The target is the bacterial large ribosomal subunit protein uL23.

Target sequence: MAQHLRTPQDVVEKFWFTERTNMLQEDEGRYAFKVDLRANKAQIKNAIESIFKVKVDNVRVMNVPGKIRRVRVRAGSTPHWKKAIVKLKPGYTIEF

Starting antibody Fv, numbered sequentially along each chain: VH: EVQLVESGGGLVKPGGSLRLSCAASGFTFSEYRMHWVRQTPEKRLEWVATISVKGKKKYFPDSVKGRFTISRDNAKNSLYLQMNSLRAEDTAVYYCARNDYDEEDNNLIGLAVWGQGTTVTVSS VL: DIVMTQTPLSLSVTPGQPASISCKSSQRSELPWISRLLNWYLQKPGQSPQLLIYYVSNRASGVPDRFSGSGSGTDFTLKISRVEAEDVGVYYCMQLRLSSATFGGGTKVEIK

The two are predicted to dock like this:
Amino acid sequence: MAQHLRTPQDVVEKFWFTERTNMLQEDEGRYAFKVDLRANKAQIKNAIESIFKVKVDNVRVMNVPGKIRRVRVRAGSTPHWKKAIVKLKPGYTIEF
Amino acid sequence: EVQLVESGGGLVKPGGSLRLSCAASGFTFSEYRMHWVRQTPEKRLEWVATISVKGKKKYFPDSVKGRFTISRDNAKNSLYLQMNSLRAEDTAVYYCARNDYDEEDNNLIGLAVWGQGTTVTVSS
Amino acid sequence: DIVMTQTPLSLSVTPGQPASISCKSSQRSELPWISRLLNWYLQKPGQSPQLLIYYVSNRASGVPDRFSGSGSGTDFTLKISRVEAEDVGVYYCMQLRLSSATFGGGTKVEIK
């Protein structure tokens, strides 16, 4: 079976920025990412630890439905995606 | 209306100190990371400091690390830059800037809102 | 230690003609989306810098559609489809990180 998630970079698609995630970072050491739909919690943990040289305490995942785009005749939606909330062990921060 | 107003610039001798202030209005100041950026007489832009929303994380380039510190008072909607051991090369217009992010795509926008600047001249 | 190199250093343009500014990063991030944290700013005479483009190609609020950004990896471009008198000033690219920011050296645009 082919492994499509061969590198940590295949798992972590981008950092997720909001007012709430800024608060989560500083208050709780929690960081939000957009991740590959196929990634499980263990793969996400390993990818984050490898990329950012940190230790992860836990990972929450959730599927986020696509947004509705309206055109004059018909509605469409963006693809759904997977969000990961990663809590770091004390003393670690994500920097880039 | 979102507004950032810098103050505290002036003339100072090498080795001296100066404290800059940035007054914020028109938005919830405590929700935004903030930056200081300076513009040299040669018109080059140089980032000099970043502070997190509650002030727990602070970042500086090597050129000012150990000499400058950044702070904020969220109750007063104010951002500060303490500059010590000033050098001639620190002569610049100093801007504060708000770090924005894109609510639609959740990308980092960065330095989107800038103040008018305050001038610091370091000269004998 | 990122260096952002802009070319040209200055540009003299006939009104209504296009302009193109290049920005090259000295480093490529292993994470492509980090390299895409690339903004463009315009500083008009006597004013503070203003954001034009963020994340390579997204126009900031109120920026005319004659401004467009593109690029990937280490190479980025700002284009102005038809230069107007109000577009005069110095243009800067900037590579953004969570813990730092690096500006290009600037490109002065003026009208012939």

All structures and binding outcomes described here are computed predictions, not measurements.

## Variant 1

The swaps are heavy Leu108Ile and light Glu30Ile. In the starting design, the first template, the leucine rests against target Phe17 and the glutamate only grazes target Gln9.

With these swaps, the interface is predicted to become neither stronger nor weaker, so the template stays. Each isoleucine repeats the old contact, which probably leaves little to gain or lose.

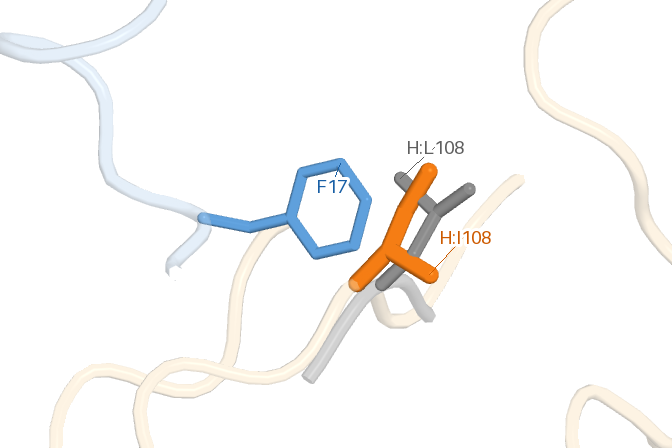
Heavy Leu108Ile beside target Phe17, with the old side chain in gray, the new one in orange and the target in blue. Here and below, any dashes link polar atoms that lie close in one sampled model; the text counts only contacts that most of the models share.

## Variant 2

Heavy Ser52Asn replaces a hydrogen-bond partner of target Glu26, and heavy Tyr59Lys replaces a ring lying against target Glu95.

Predicted affinity turns out lower, and both swaps are dropped. The asparagine still bonds to Glu26 and the lysine forms a salt bridge with Glu95, but heavy Lys54 and Gly55 lose their backbone hydrogen bonds to target Glu26. Disturbing this loop may cost more than the new charge pair returns.

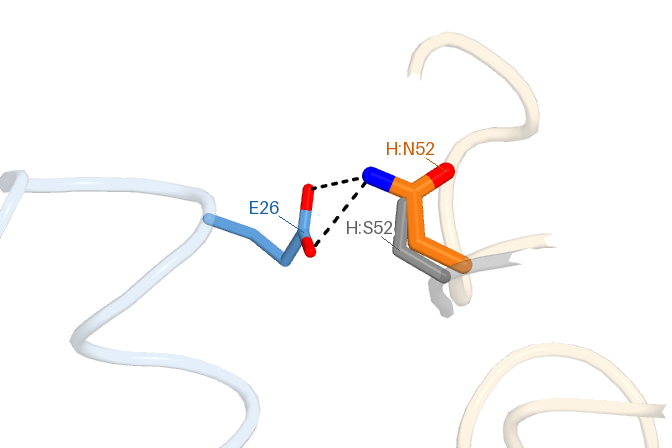
Heavy Ser52Asn beside target Glu26.

## Variant 3

This variant pairs heavy Val53Lys with light Leu98Phe. The valine touches target Asn22 and bonds through its backbone to target Glu26. The leucine sits against target Phe15 and Phe96, pairing backbones with the latter.

At first look, the pair seems to hurt predicted binding badly, and the template stays. No reliable bound arrangement emerges, so contacts cannot show which swap is responsible.

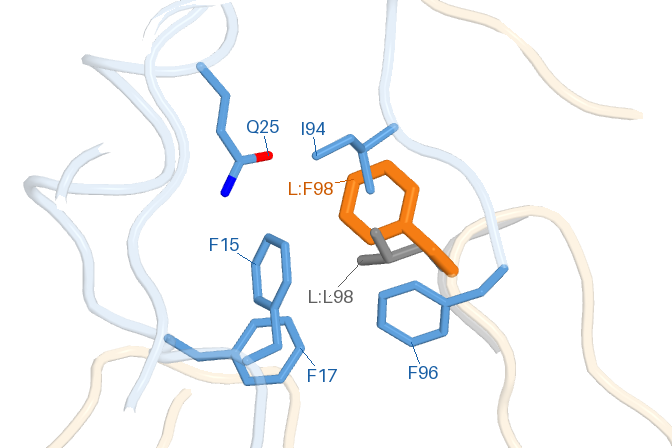
Light Leu98Phe, laid onto the template's pose, among target Phe15, Phe17 and Phe96.

## Variant 4

Both swaps lie in heavy CDR3: Tyr101Phe and Asn106Leu. The tyrosine covers target Phe17, Thr18, Glu19 and Asn22. The asparagine touches target Trp16 and Thr18 and pairs backbones with Phe17.

A check of computed affinity shows it about flat, so neither swap is kept. The phenylalanine holds all but the Asn22 contact. The leucine gives up Thr18 and the backbone bond but reaches target Lys34 and Trp81, so gains and losses may cancel.

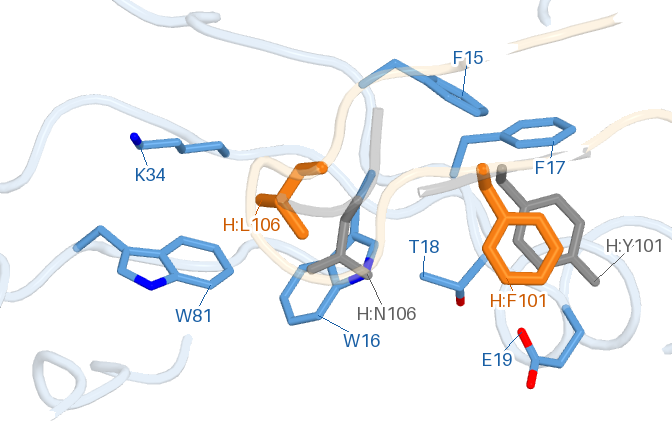
Heavy Asn106Leu and Tyr101Phe near target Trp16, Phe17, Thr18, Glu19, Lys34 and Trp81.

## Variant 5

Heavy Asn107Ile replaces a residue hydrogen-bonded to target Lys14, while heavy Leu108Ser shrinks a neighbour of target Phe17.

The modelled grip on the target tightens, and this variant becomes the template. The isoleucine lies against Lys14, the serine still meets Phe17, and light Trp33 gains a hydrogen bond to the backbone of target Val12. Lysine's long hydrocarbon stem may suit a nonpolar partner, though neither swap can be credited alone.

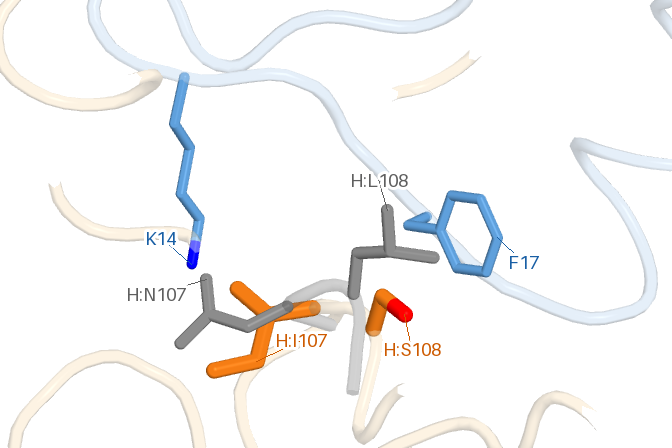
Heavy Asn107Ile and Leu108Ser with target Lys14 and Phe17.

## Variant 6

Next come heavy Gly55Ala and light Ser99Glu. The glycine's backbone bonds to target Glu26. The serine touches target Glu95 and bonds to the backbone of target Phe96 through both its own backbone and its side chain.

Under these swaps, the interface is expected to weaken, and the template stays. The alanine keeps its bond, but the glutamate loses the backbone pairing with Phe96. That loss, or placing an acid beside Glu95, may be the cause.

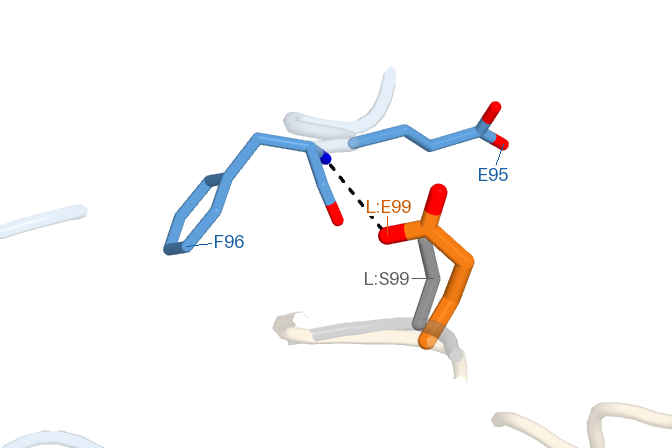
Light Ser99Glu beside target Glu95 and Phe96.

## Variant 7

Heavy Asn106Asp adds a charge where the asparagine meets target Trp16, Thr18 and the Phe17 backbone. Light Ile34Leu reshapes a contact with target Phe96.

Computed affinity comes out far lower, and both are discarded. The leucine still touches Phe96, while the aspartate gains a salt bridge to target Lys67 and loses the backbone bond. Variant 4 loses that bond without a net penalty, so the charge is perhaps the likelier problem.

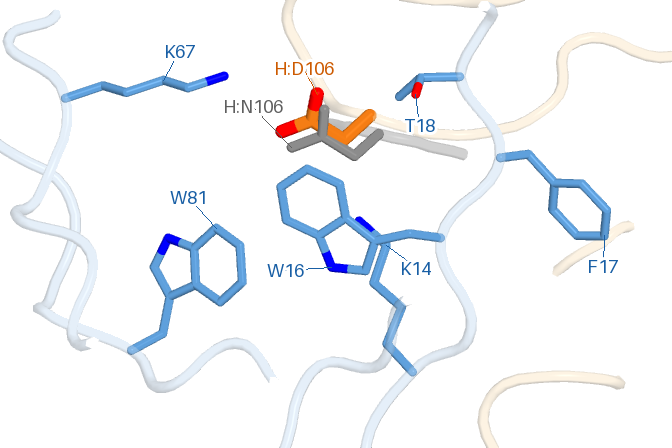
Heavy Asn106Asp among target Trp16, Phe17, Thr18 and Lys67.

## Variant 8

The light chain takes Leu31Tyr and Ser99Ile. The leucine nestles among target Gln9, Ile51 and Phe52, and the serine holds target Glu95 and Phe96.

On a quick reading, modelled binding suffers heavily, so the template stays. The antibody cannot be placed on the target with confidence. Tyrosine may be too bulky here, and isoleucine lacks serine's bonding hydroxyl, but no contacts confirm either idea.

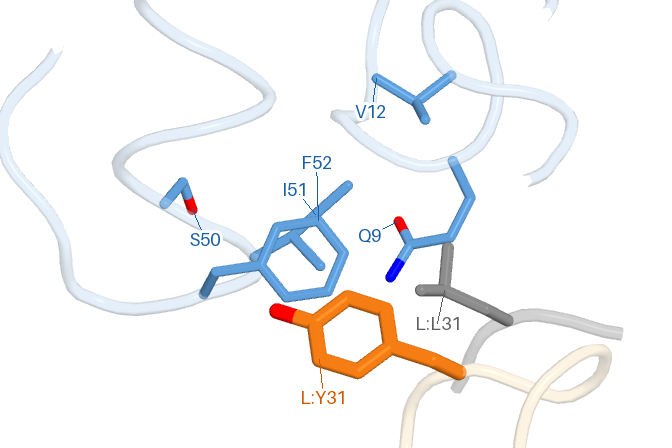
Light Leu31Tyr near target Gln9, Ile51 and Phe52.

## Variant 9

Heavy Val53Asn comes with light Arg97Tyr. In this template the valine's side chain touches target Asn22 and Met23, and the arginine leans on target Phe96.

Predicted affinity registers sharply down, and neither swap is carried forward. There is no dependable complex to inspect. Read with variant 3, the result hints that heavy position 53 dislikes polar side chains, although each case includes a second swap.

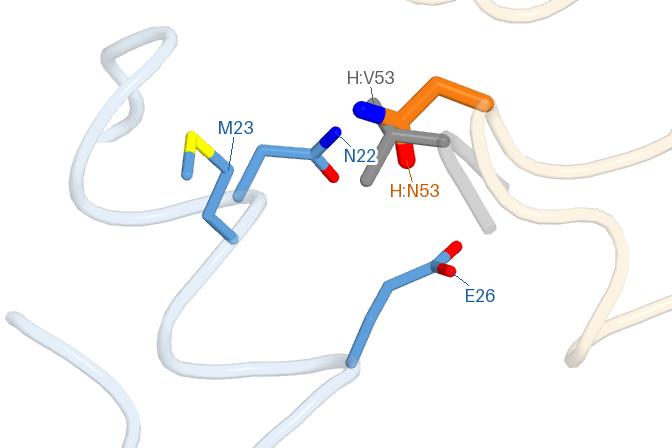
Heavy Val53Asn near target Asn22, Met23 and Glu26.

## Variant 10

The swaps are heavy Lys57Val and heavy Asn106Gly. The lysine hydrogen-bonds to target Tyr31, and the asparagine meets target Trp16, Thr18 and the Phe17 backbone.

This variant's predicted grip tightens, making it the template. The valine only brushes target Gln25 and Glu26. The glycine keeps the Phe17 pairing and adds a backbone hydrogen bond to target Lys14. Its flexibility may let the loop settle better, though the valine's share is unknown.

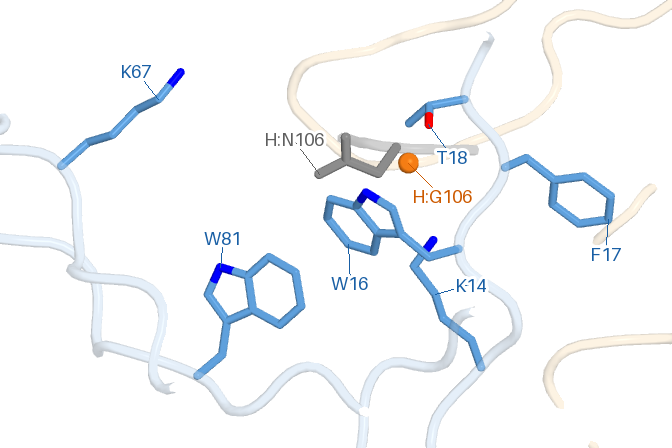
Heavy Asn106Gly among target Lys14, Trp16, Phe17 and Thr18.

## Variant 11

Heavy Gly106Asn restores asparagine where glycine bonds to target Lys14 and Phe17. Light Leu96Asp changes a residue with no consistent target contact.

The interface is predicted to become weaker, so the template stays. The asparagine regains target Trp16 and Thr18 but loses the Lys14 bond, and heavy Glu103 lets go of target Thr18 and Glu19. This fits a preference for glycine, although the aspartate, still without a steady contact, could act indirectly.

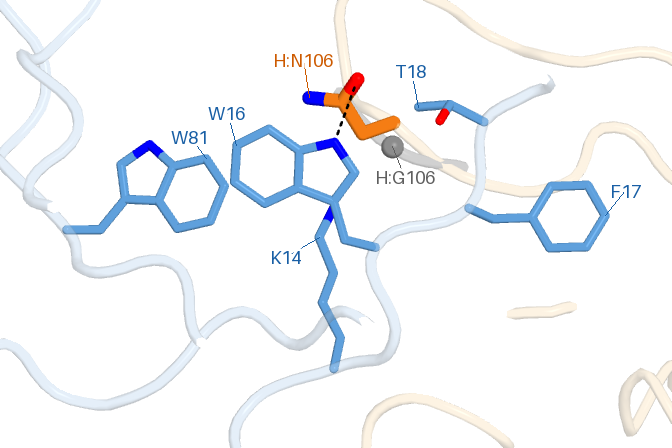
Heavy Gly106Asn with target Lys14, Trp16, Phe17 and Thr18.

## Variant 12

Heavy Asp102Tyr accompanies light Trp33Phe. The aspartate just skims target Phe17, whereas the tryptophan spreads across target Glu13, Lys14, Phe15, Phe52 and Phe96.

Modelled affinity ends up lower, and both are dropped. The tyrosine finds no lasting contact, and the phenylalanine no longer reaches Glu13 or Phe52. The smaller ring probably underfills this broad site.

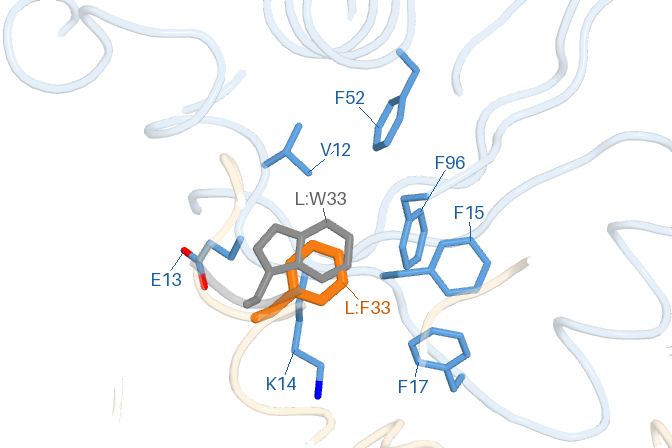
Light Trp33Phe among target Glu13, Lys14, Phe15, Phe52 and Phe96.

## Variant 13

Heavy Gly106Asp replaces the glycine bonded to target Lys14 and Phe17. Light Trp33Ile replaces the ring lying among target Phe15, Phe52 and Phe96.

The pair appears to do predicted binding severe harm, and the template stays. No trustworthy pose results, but variants 7 and 12 suggest two possible causes: an unwelcome acid and lost aromatic surface.

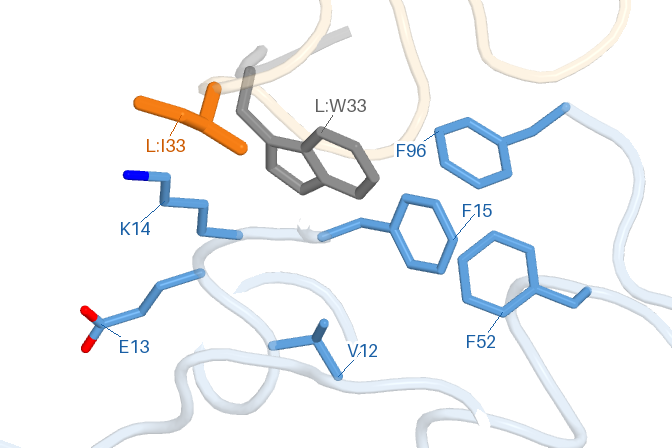
Light Trp33Ile near target Lys14, Phe15, Phe52 and Phe96.

## Variant 14

Here the swaps are heavy Tyr101Leu and light Glu30Val. The tyrosine touches target Phe17, Thr18 and Asn22, hydrogen-bonding to the last. The glutamate grazes target Gln9.

Computed affinity checks in roughly level, leaving the template unchanged. The leucine covers target Phe17, Thr18 and Glu19, and the valine remains at the fringe. As in variant 4, nonpolar bulk at heavy position 101 seems to matter more than the hydroxyl.

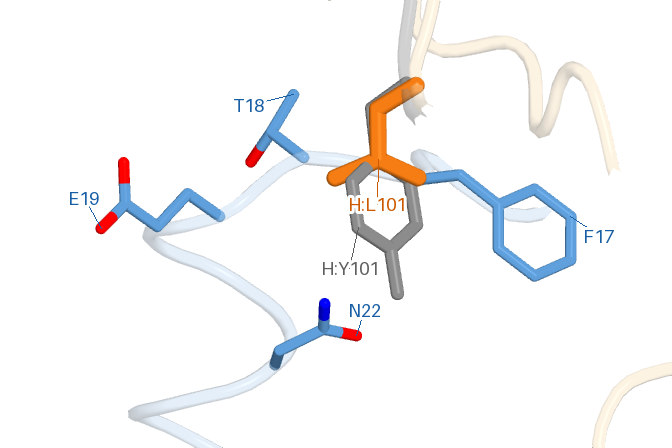
Heavy Tyr101Leu with target Phe17, Thr18, Glu19 and Asn22.

## Variant 15

Heavy Arg33Ser shortens a residue that scarcely reaches target Asn22. Heavy Lys56His alters one that lies against target Glu26 and bonds to it through the backbone.

The computed grip loosens, and neither swap is kept. The histidine adds a hydrogen bond to Glu26, but heavy Glu31 loses its packing against target Glu19, and light Ser99 loses a bond to target Phe96. The local contacts do not explain the drop, so these distant shifts may be involved.

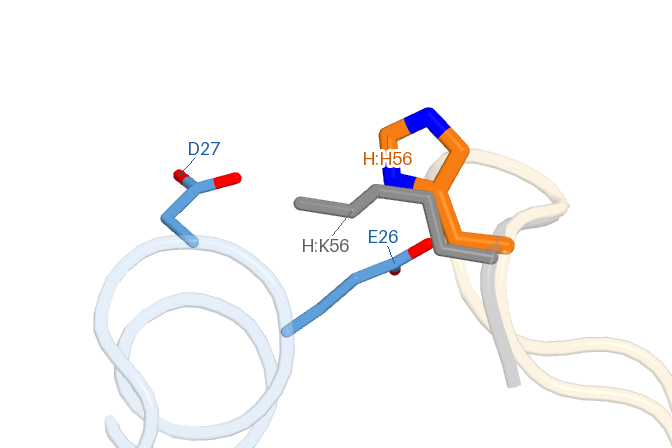
Heavy Lys56His beside target Glu26 and Asp27.

## Variant 16

Heavy Gly106Trp is combined with light Leu31Tyr. The glycine bonds to target Lys14 and Phe17, and the leucine contacts target Gln9, Ile51 and Phe52.

With both in place, the interface is expected to become much weaker, so the template stays. The tryptophan reaches target Trp16, Thr18, Lys67 and Trp81 but forfeits the Lys14 bond, while the tyrosine loses Phe52. Light Leu31Tyr also features in variant 8, making a poor fit there plausible.

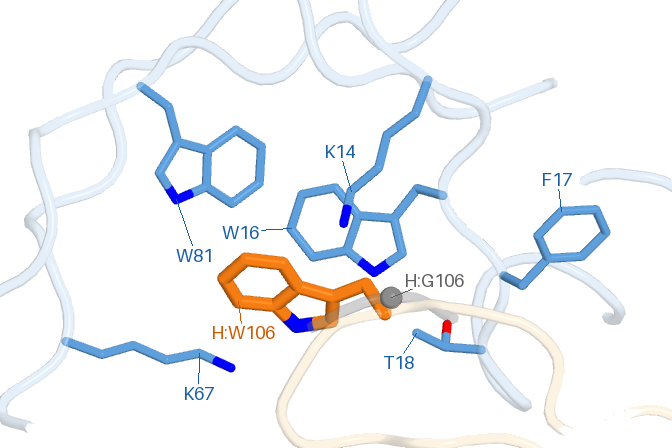
Heavy Gly106Trp among target Lys14, Trp16, Thr18, Lys67 and Trp81.

## Variant 17

Heavy Val53Leu joins light Glu30Gln. The valine now touches target Met23 and bonds through its backbone to target Glu26, while the glutamate only brushes target Gln9.

Predicted affinity turns out higher, and this variant becomes the template. The leucine spans target Asn22 and Met23, and the glutamine bonds to the backbone of target Ile51. Heavy Arg33 also gains a bond to target Asn22. Longer nonpolar reach and an amide able to donate a hydrogen bond may both contribute.

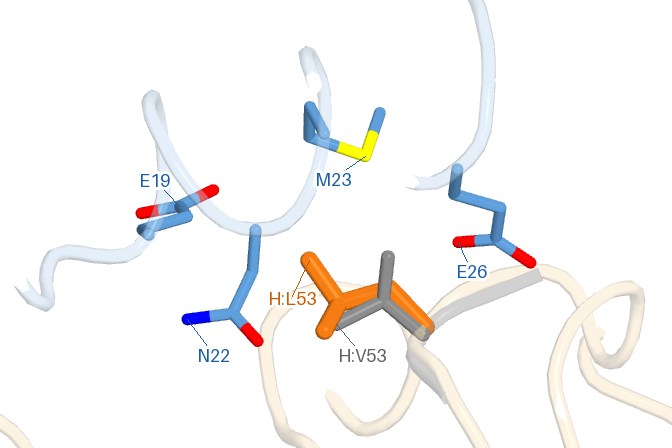
Heavy Val53Leu with target Asn22, Met23 and Glu26.

## Variant 18

Heavy Leu53Lys replaces the leucine against target Asn22 and Met23. Light Gln30Asn shortens the amide bonded to target Ile51.

At a glance, the pair seems to hurt modelled binding greatly, and both are dropped. The lysine keeps Met23 but loses Asn22, and the asparagine merely grazes target Gln9. Heavy Arg33 and Asn99 also leave target Phe17. A misplaced charge and an amide too short to reach are plausible causes.

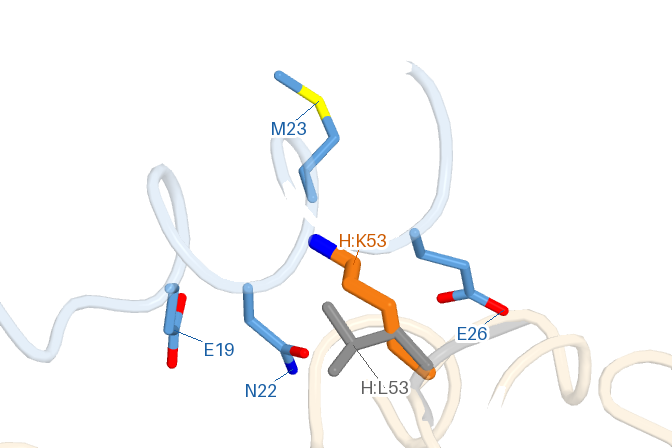
Heavy Leu53Lys with target Asn22, Met23 and Glu26.

## The resulting design

Variant 17 is the best overall, with a confidently modelled interface and far better predicted binding than the start. It carries heavy Val53Leu, Lys57Val, Asn106Gly, Asn107Ile and Leu108Ser, plus light Glu30Gln.

Final sequence: VH: EVQLVESGGGLVKPGGSLRLSCAASGFTFSEYRMHWVRQTPEKRLEWVATISLKGKVKYFPDSVKGRFTISRDNAKNSLYLQMNSLRAEDTAVYYCARNDYDEEDGISIGLAVWGQGTTVTVSS VL: DIVMTQTPLSLSVTPGQPASISCKSSQRSQLPWISRLLNWYLQKPGQSPQLLIYYVSNRASGVPDRFSGSGSGTDFTLKISRVEAEDVGVYYCMQLRLSSATFGGGTKVEIK

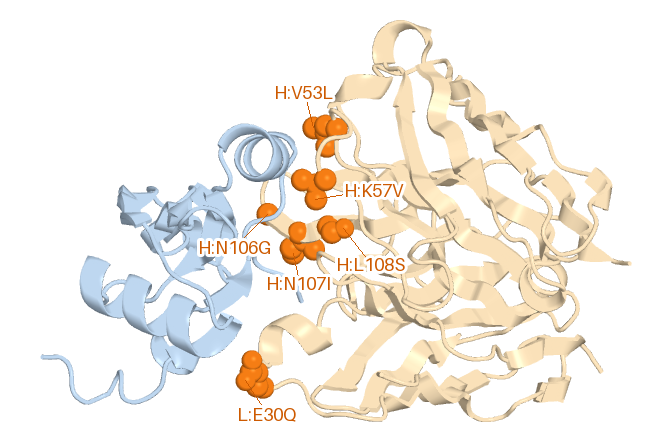
The whole final complex, with the target in pale blue, the antibody in pale orange and side chains that differ from the start as orange spheres.

## What this target wants

Because the swaps come in pairs, preferences at single positions are inferences. On the light chain, the predictions favor well-fitted nonpolar side chains against target Phe15, Ile51, Phe52 and Phe96: a large aromatic at 33, leucines at 31 and 98, and isoleucine at 34. Light Gln30 and Ser99 flank these with hydrogen bonds to the target's backbone.

On the heavy chain, they favor keeping the hydrogen bonds from residues 52 to 56 around target Glu26, with leucine at 53 and the lysines at 54 and 56 facing target Asp27. Along target Lys14 to Glu19, they favor glycine at heavy 106 and the heavy Ile107 and Ser108 pair, while heavy 101 accepts tyrosine, phenylalanine or leucine.

The predictions argue against lysine or asparagine at heavy 53, aspartate or tryptophan at heavy 106, tyrosine at light 31, smaller residues at light 33 and larger ones at light 99. They also caution against trusting a new salt bridge or extra packing that comes at the expense of existing backbone hydrogen bonds.